A nanobody against L-aspartate 1-decarboxylase

Let us begin with the surface that the nanobody covered: a patch of helix, strands and loops on L-aspartate 1-decarboxylase from Mucilaginibacter sp. OK283, where hydrophobic side chains lay among charged ones. All the structures and binding outcomes we will discuss were computed, and none was measured.

The target sequence was: MLIVLKSEIQHILVTAVDPSGEDFLQLDEAILVAAKILENEKVLICSQANGARIETYVRKATSGDGTCCISGPATKLMTKGDRIGIMTFAQWGTNDSRSGYPVIINAGKGIR

The starting nanobody was: EVQLVESGGGLVQAGGSLRLSCVASGITVSDYILAWYRQPPGNERDWVATITSGGTYYADSVKGRFTVSRDNAKNTLYLQMNSLEPEDTATYYCWDFQNNIWGQGTLVTVSS

Residues are numbered sequentially along each chain, without an antibody numbering scheme. At the outset, the binder's CDR1 and CDR3 faced target I105 and the following loop, while its CDR2 and framework lay along the helix around target A30 to A34. A script chose the mutations, all in the binder. Each design was built on and compared with the parent sequence, meaning the most favored one up to that point.

Design 1. We start in CDR1 with I33→V, where the isoleucine rested against target I105. Predicted affinity was essentially unchanged, and the parent sequence stayed. Valine still reached I105, suggesting that a slightly smaller β-branched side chain could serve the same purpose here.

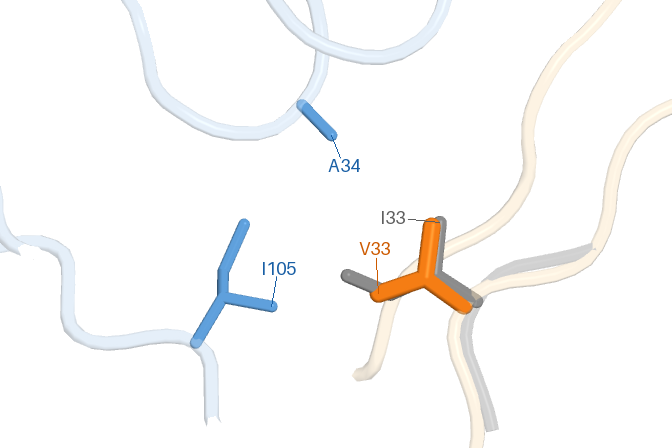
I33→V beside target A34 and I105, with the old side chain in gray, the new one in orange and target residues in blue. Here and below, any dashes link polar atoms that lie close in one sampled model; only those that persist from model to model count as bonds in the text.

Design 2. Next came I33→L together with Y57→R in CDR2. The original residues touched target I105 and V33, respectively. The calculation disfavored the pair, and it was dropped. The binder could not be placed reliably, so we cannot say whether leucine's different branching or a charge beside a hydrophobic residue was responsible.

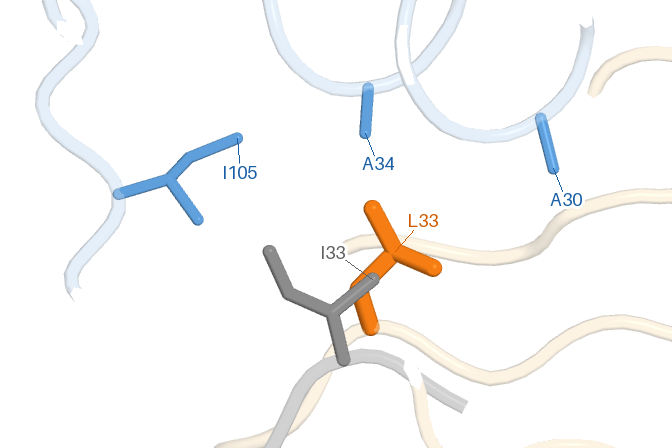
I33→L with target A30, A34 and I105.

Design 3. V29→I enlarged a CDR1 residue that had no consistent contact with the target. The calculation showed no real preference, so valine remained. The variant's position on the target was uncertain, but little effect would be expected from a conservative change outside the interface.

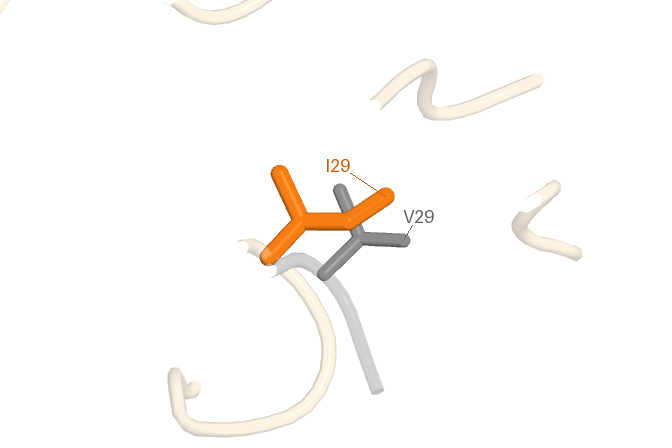
V29→I, with no target residue near enough to be drawn.

Design 4. In CDR3, W95→E was combined with N100→Q. The tryptophan lay against target I31 and G66, while the asparagine only grazed T15 and D65. Predicted affinity decreased, and neither mutation was kept. No dependable binding geometry emerged. Replacing a large ring with a carboxylate beside I31 seems the likelier cause, although the mutations were not tested separately.

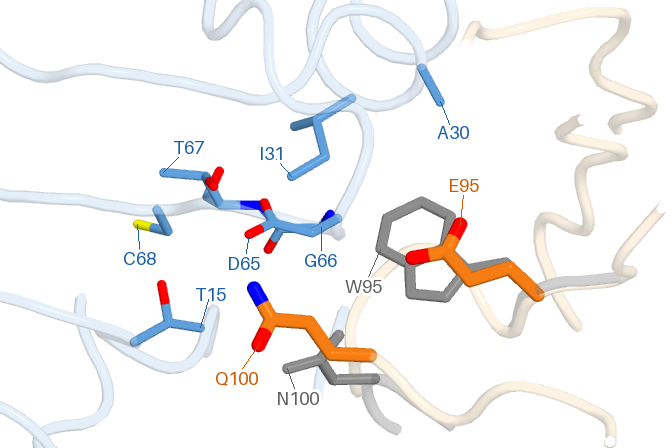
W95→E and N100→Q laid onto the earlier design's pose, near target T15, I31, D65 and G66.

Design 5. Y57→G removed the CDR2 ring that touched target V33, and N99→Y replaced a CDR3 residue that just brushed target K109. This design was favored by the calculation and became the parent sequence. Y99 now lay against K109, whose long aliphatic stem can suit an aromatic ring, while G57 hardly reached V33. Elsewhere, binder T50 met V33, F97 reached target I9, and framework R45 formed a backbone hydrogen bond with target G64, although Q98 lost contact with target A107. The binder may have settled differently, but neither mutation can take the credit alone.

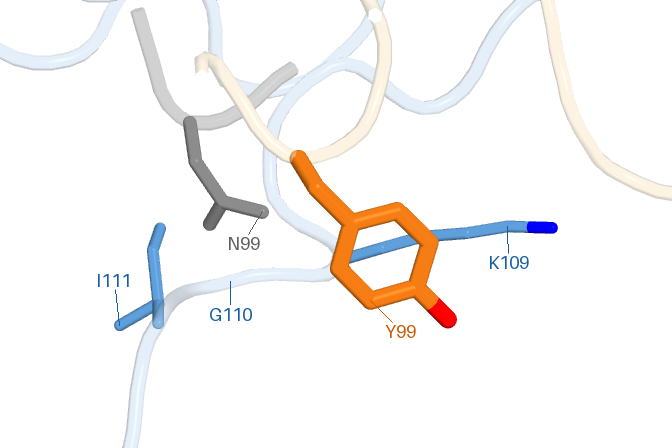
N99→Y with target K109, G110 and I111.

Design 6. Now consider F97→W in CDR3, where phenylalanine sat among target I9, I12, I31, I105 and A107. Predicted affinity decreased sharply, so phenylalanine stayed. The calculation found no convincing placement for the variant. Presumably this hydrophobic pocket fitted a phenyl ring closely and could not accommodate the larger indole.

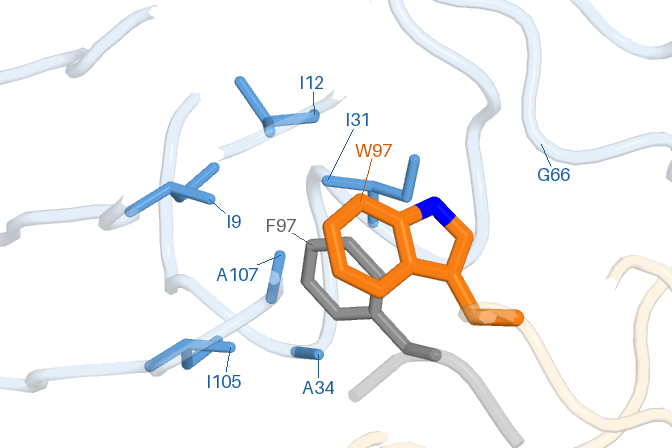
F97→W among target I9, I12, I31, I105 and A107.

Design 7. G54→Y added a side chain at a CDR2 position that had made no lasting contact with the target. Predicted affinity increased, and the mutation joined the parent sequence. The tyrosine hydrogen-bonded to the backbone of target A34 and leaned against K36 and V103. It probably helped by covering surface that glycine had left unused.

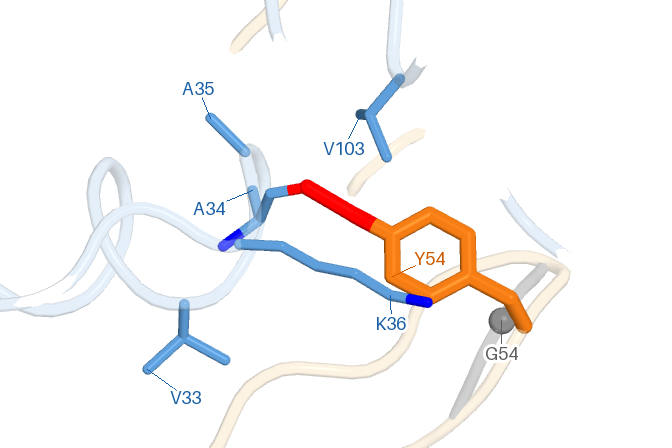
G54→Y with target A34, K36 and V103.

Design 8. With Y99→E, an acid replaced the ring lying against target K109. The calculation strongly disfavored it, and tyrosine was retained. Glutamate did touch K109 and form a salt bridge, and binder Y54 gained a hydrogen bond to the backbone of target I104. However, the R45 bond to target G64 disappeared, along with the packing of binder Y37 against D28 and T50 against V33. A salt bridge, which must compete with water, apparently could not replace the ring and the arrangement that accompanied it.

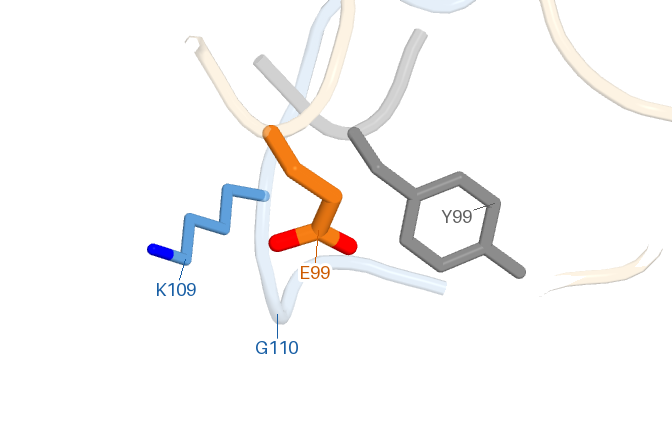
Y99→E with target K109 and G110.

Design 9. F97→Y added a hydroxyl to the ring nestled among target I9, I12, I31, I105 and A107. Predicted affinity fell, leaving the parent sequence in place. Tyrosine kept I12, I31 and A107 and reached G66, but lost I9 and I105. The binder's R45 bond to G64 also went, and its Y54 traded the backbone of A34 for that of I104. Like the tryptophan result, this suggested a pocket with little room for anything larger or more polar than phenylalanine.

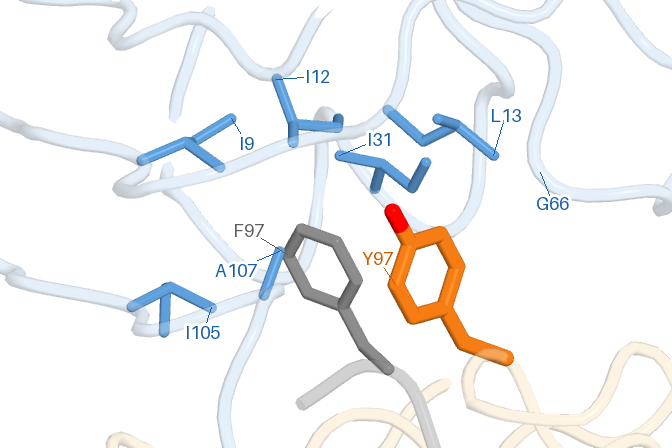
F97→Y among target I9, I12, I31, G66, I105 and A107.

Design 10. I33→Y was paired with G57→S. The isoleucine contacted target I105, and the glycine was only marginally in reach of target V33. The pair was disfavored by the calculation and set aside. Both replacements kept much the same contacts, and binder Y37 even gained a hydrogen bond to the backbone of target A30. The contacts did not explain this result.

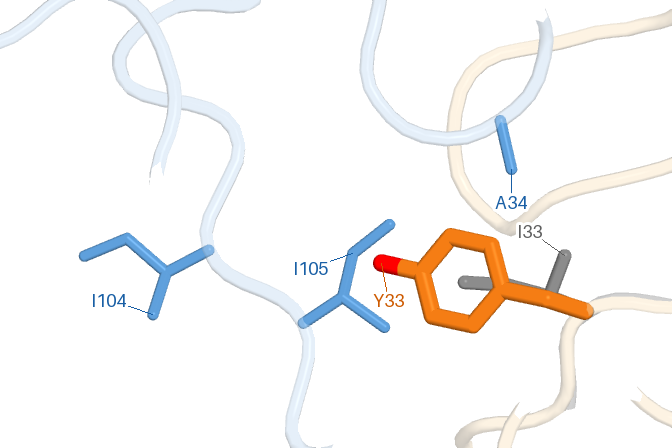
I33→Y with target A34, I104 and I105.

Design 11. In CDR2, T52→L changed a small residue that sat against target A34. There was a large decrease in predicted affinity, so threonine was kept. The resulting complex was too uncertain to interpret. Leucine may have been too bulky so close to the helix, or threonine may have helped to shape the binder's loop.

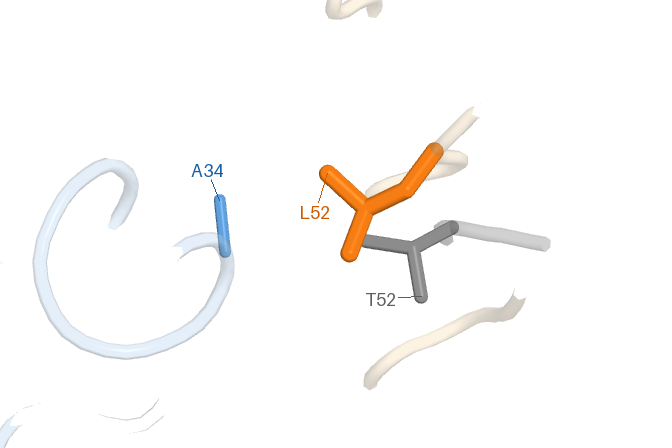
T52→L beside target A34.

Design 12. Y99→F removed just the hydroxyl from the ring against target K109. The calculation disfavored this mutation, and Y99 stayed. Phenylalanine still touched K109 and also reached G110, but the hydrogen bonds from binder R45 to target G64 and from binder Y54 to target A34 were lost. An aromatic ring alone seemed insufficient, although no direct bond from the tyrosine hydroxyl to the target accounted for the difference.

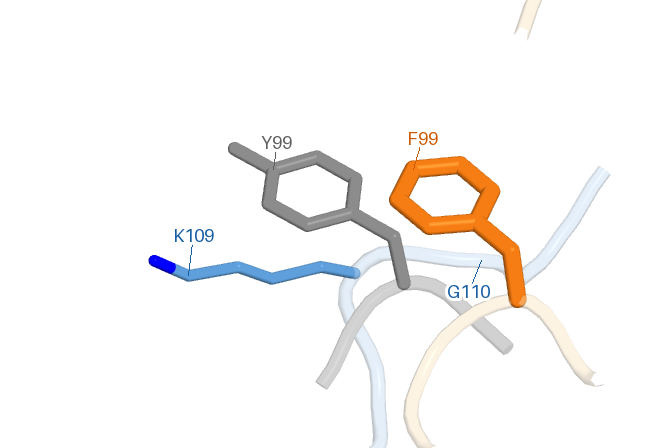
Y99→F with target K109 and G110.

Design 13. Here G57→S, at the fringe of target V33, was combined with Q98→K in CDR3. The glutamine touched target I105, N106 and K109, and shared a backbone hydrogen bond with K109. Predicted affinity dropped steeply, and both mutations were discarded. No trustworthy pose was obtained. Repulsion between the new lysine and target K109 is a plausible explanation, but the serine may also have contributed.

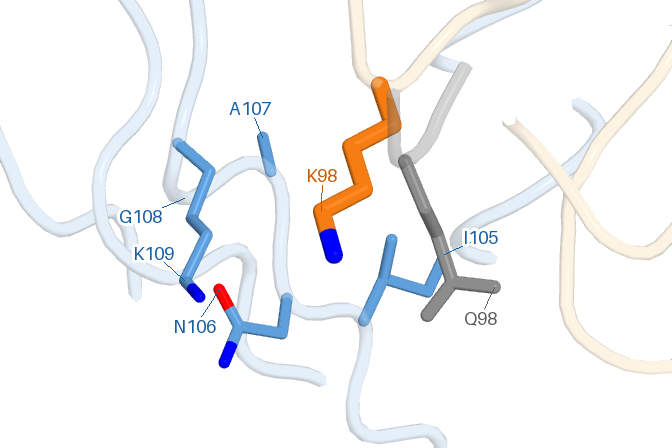
Q98→K with target I105, N106, A107, G108 and K109.

Design 14. Y32→H altered a CDR1 residue that had initially hydrogen-bonded to the backbone of target G110 but by now had no stable contact. Predicted affinity decreased, so the parent sequence was unchanged. Histidine only skimmed K109 and G110. Binder Q98 and Y99 gained contacts with target A107 and I111, while T50, W95 and F97 lost theirs with V33, I31 and I9, respectively. Y32 may therefore have supported the hydrophobic interface indirectly.

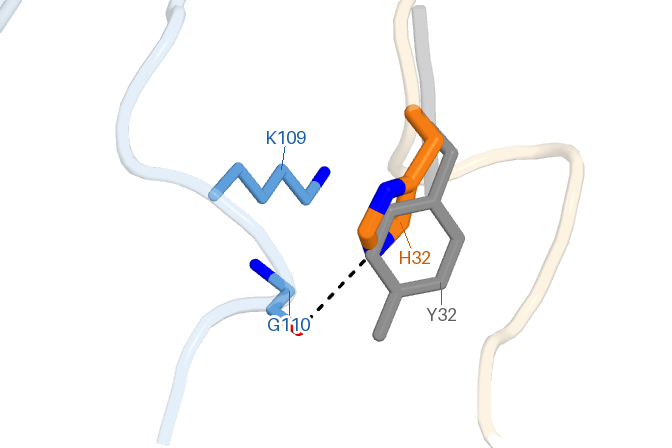
Y32→H near target K109 and G110, with the old binder laid onto the new pose.

Design 15. Y54→W replaced the tyrosine that hydrogen-bonded to the backbone of target A34 and touched K36 and V103. The calculation favored tryptophan, and this became the parent sequence. Of those contacts, only V103 remained, and binder Q98 also lost touch with target I105. The contacts alone did not explain the gain, though the broader ring may have covered the hydrophobic surface at V103 more effectively.

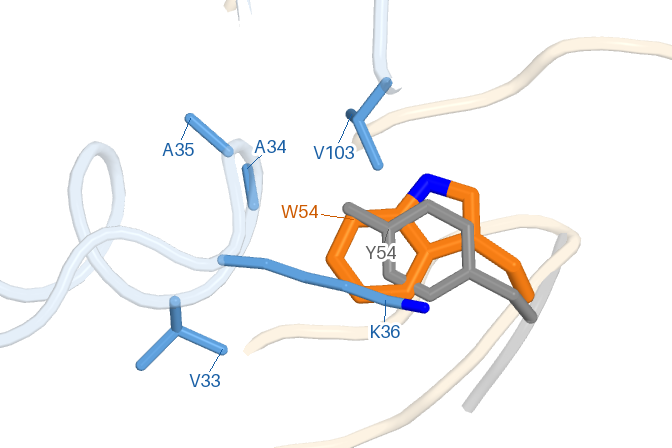
Y54→W with target A34, K36 and V103.

Design 16. I33→V and W54→Y shrank the side chains resting on target I105 and V103, respectively. This combination was strongly disfavored by the calculation and was not carried forward. The binder's new valine touched I105 and A34, and Y54 touched V103 without regaining its bond to A34. Binder Q98 lost a hydrogen bond to target K109. Giving up tryptophan probably explained part of the decrease, and valine, tolerated in the starting sequence, may have been less suitable in this setting.

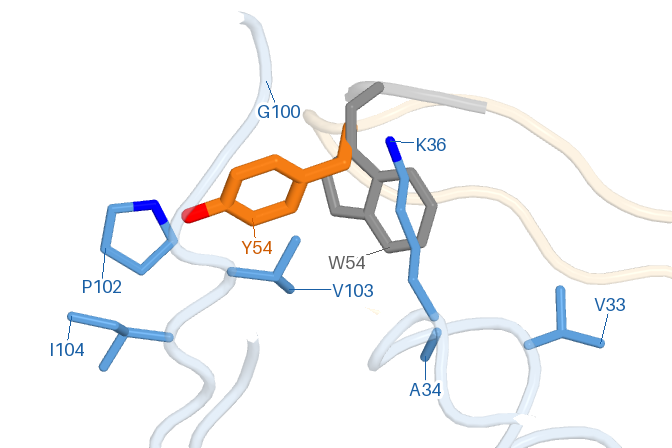
W54→Y with target V33, A34, K36, V103 and I104.

Design 17. W54→Y was also tried with G57→Y, replacing the ring against target V103 and the glycine that scarcely met target V33. Predicted affinity decreased, and the parent sequence stood. Y54 hydrogen-bonded to the backbone of A34 and touched K36 but no longer V103, while Y57 lay against V33. The restored ring at 57 apparently did not make up for losing tryptophan, though its own effect was not isolated.

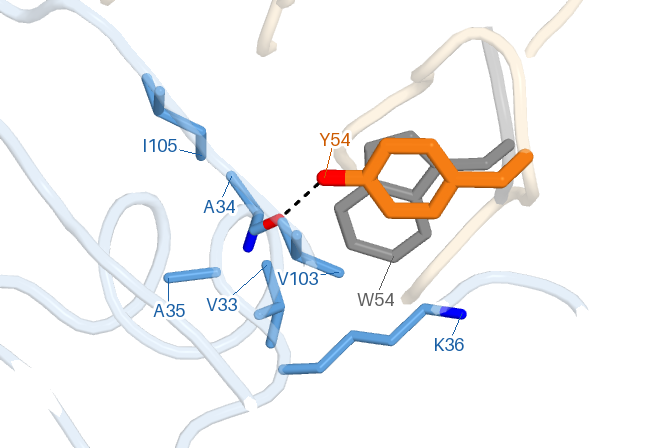
W54→Y with target V33, A34, K36 and V103.

That left design 15 as the most favored overall, carrying G54→W, Y57→G and N99→Y. Its predicted affinity was far higher than that of the starting nanobody, and its modelled interface was moderately confident.

Its sequence was: EVQLVESGGGLVQAGGSLRLSCVASGITVSDYILAWYRQPPGNERDWVATITSWGTGYADSVKGRFTVSRDNAKNTLYLQMNSLEPEDTATYYCWDFQYNIWGQGTLVTVSS

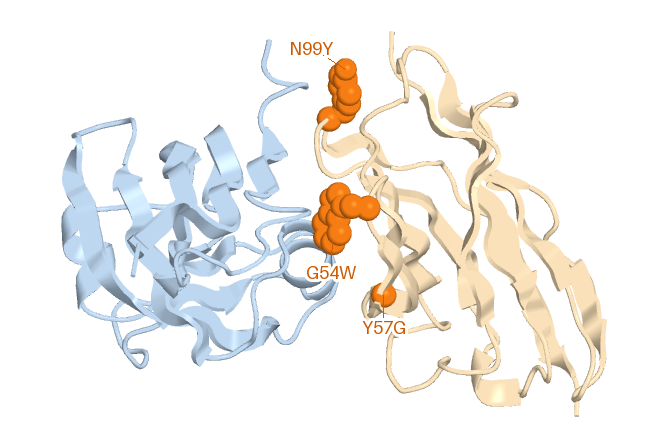
The final complex, with the target in pale blue, the binder in pale orange and side chains that differ from the start as orange spheres.

So what did this target want from a binder? The predictions favored a hydrophobic center, with binder F97 in the pocket of target I9, I12, I31, I105 and A107, W95 against A30, I31 and G66, and I33 against I105. Along the target helix, they favored keeping a small threonine at 52 beside A34. Binder W47 and T50 covered target V33, while Y37 and R45 hydrogen-bonded to D28 and G64, though these positions were never varied.

At the edges, the predictions favored a large aromatic residue at binder position 54, preferably tryptophan against target V103, and tyrosine at 99 beside a neutral Q98 at target K109. Binder Y32 was worth retaining even without steady contact, whereas glycine at 57 was accepted but never shown to help by itself.

They argued against a larger or more polar ring at 97, leucine at 52, and glutamate or phenylalanine at 99. Less certainly, because these came in pairs, they also argued against an acid at 95, a lysine at 98, and leucine or tyrosine at 33. Throughout, a new salt bridge or hydrogen bond counted for little in the predictions unless the rest of the interface kept its fit.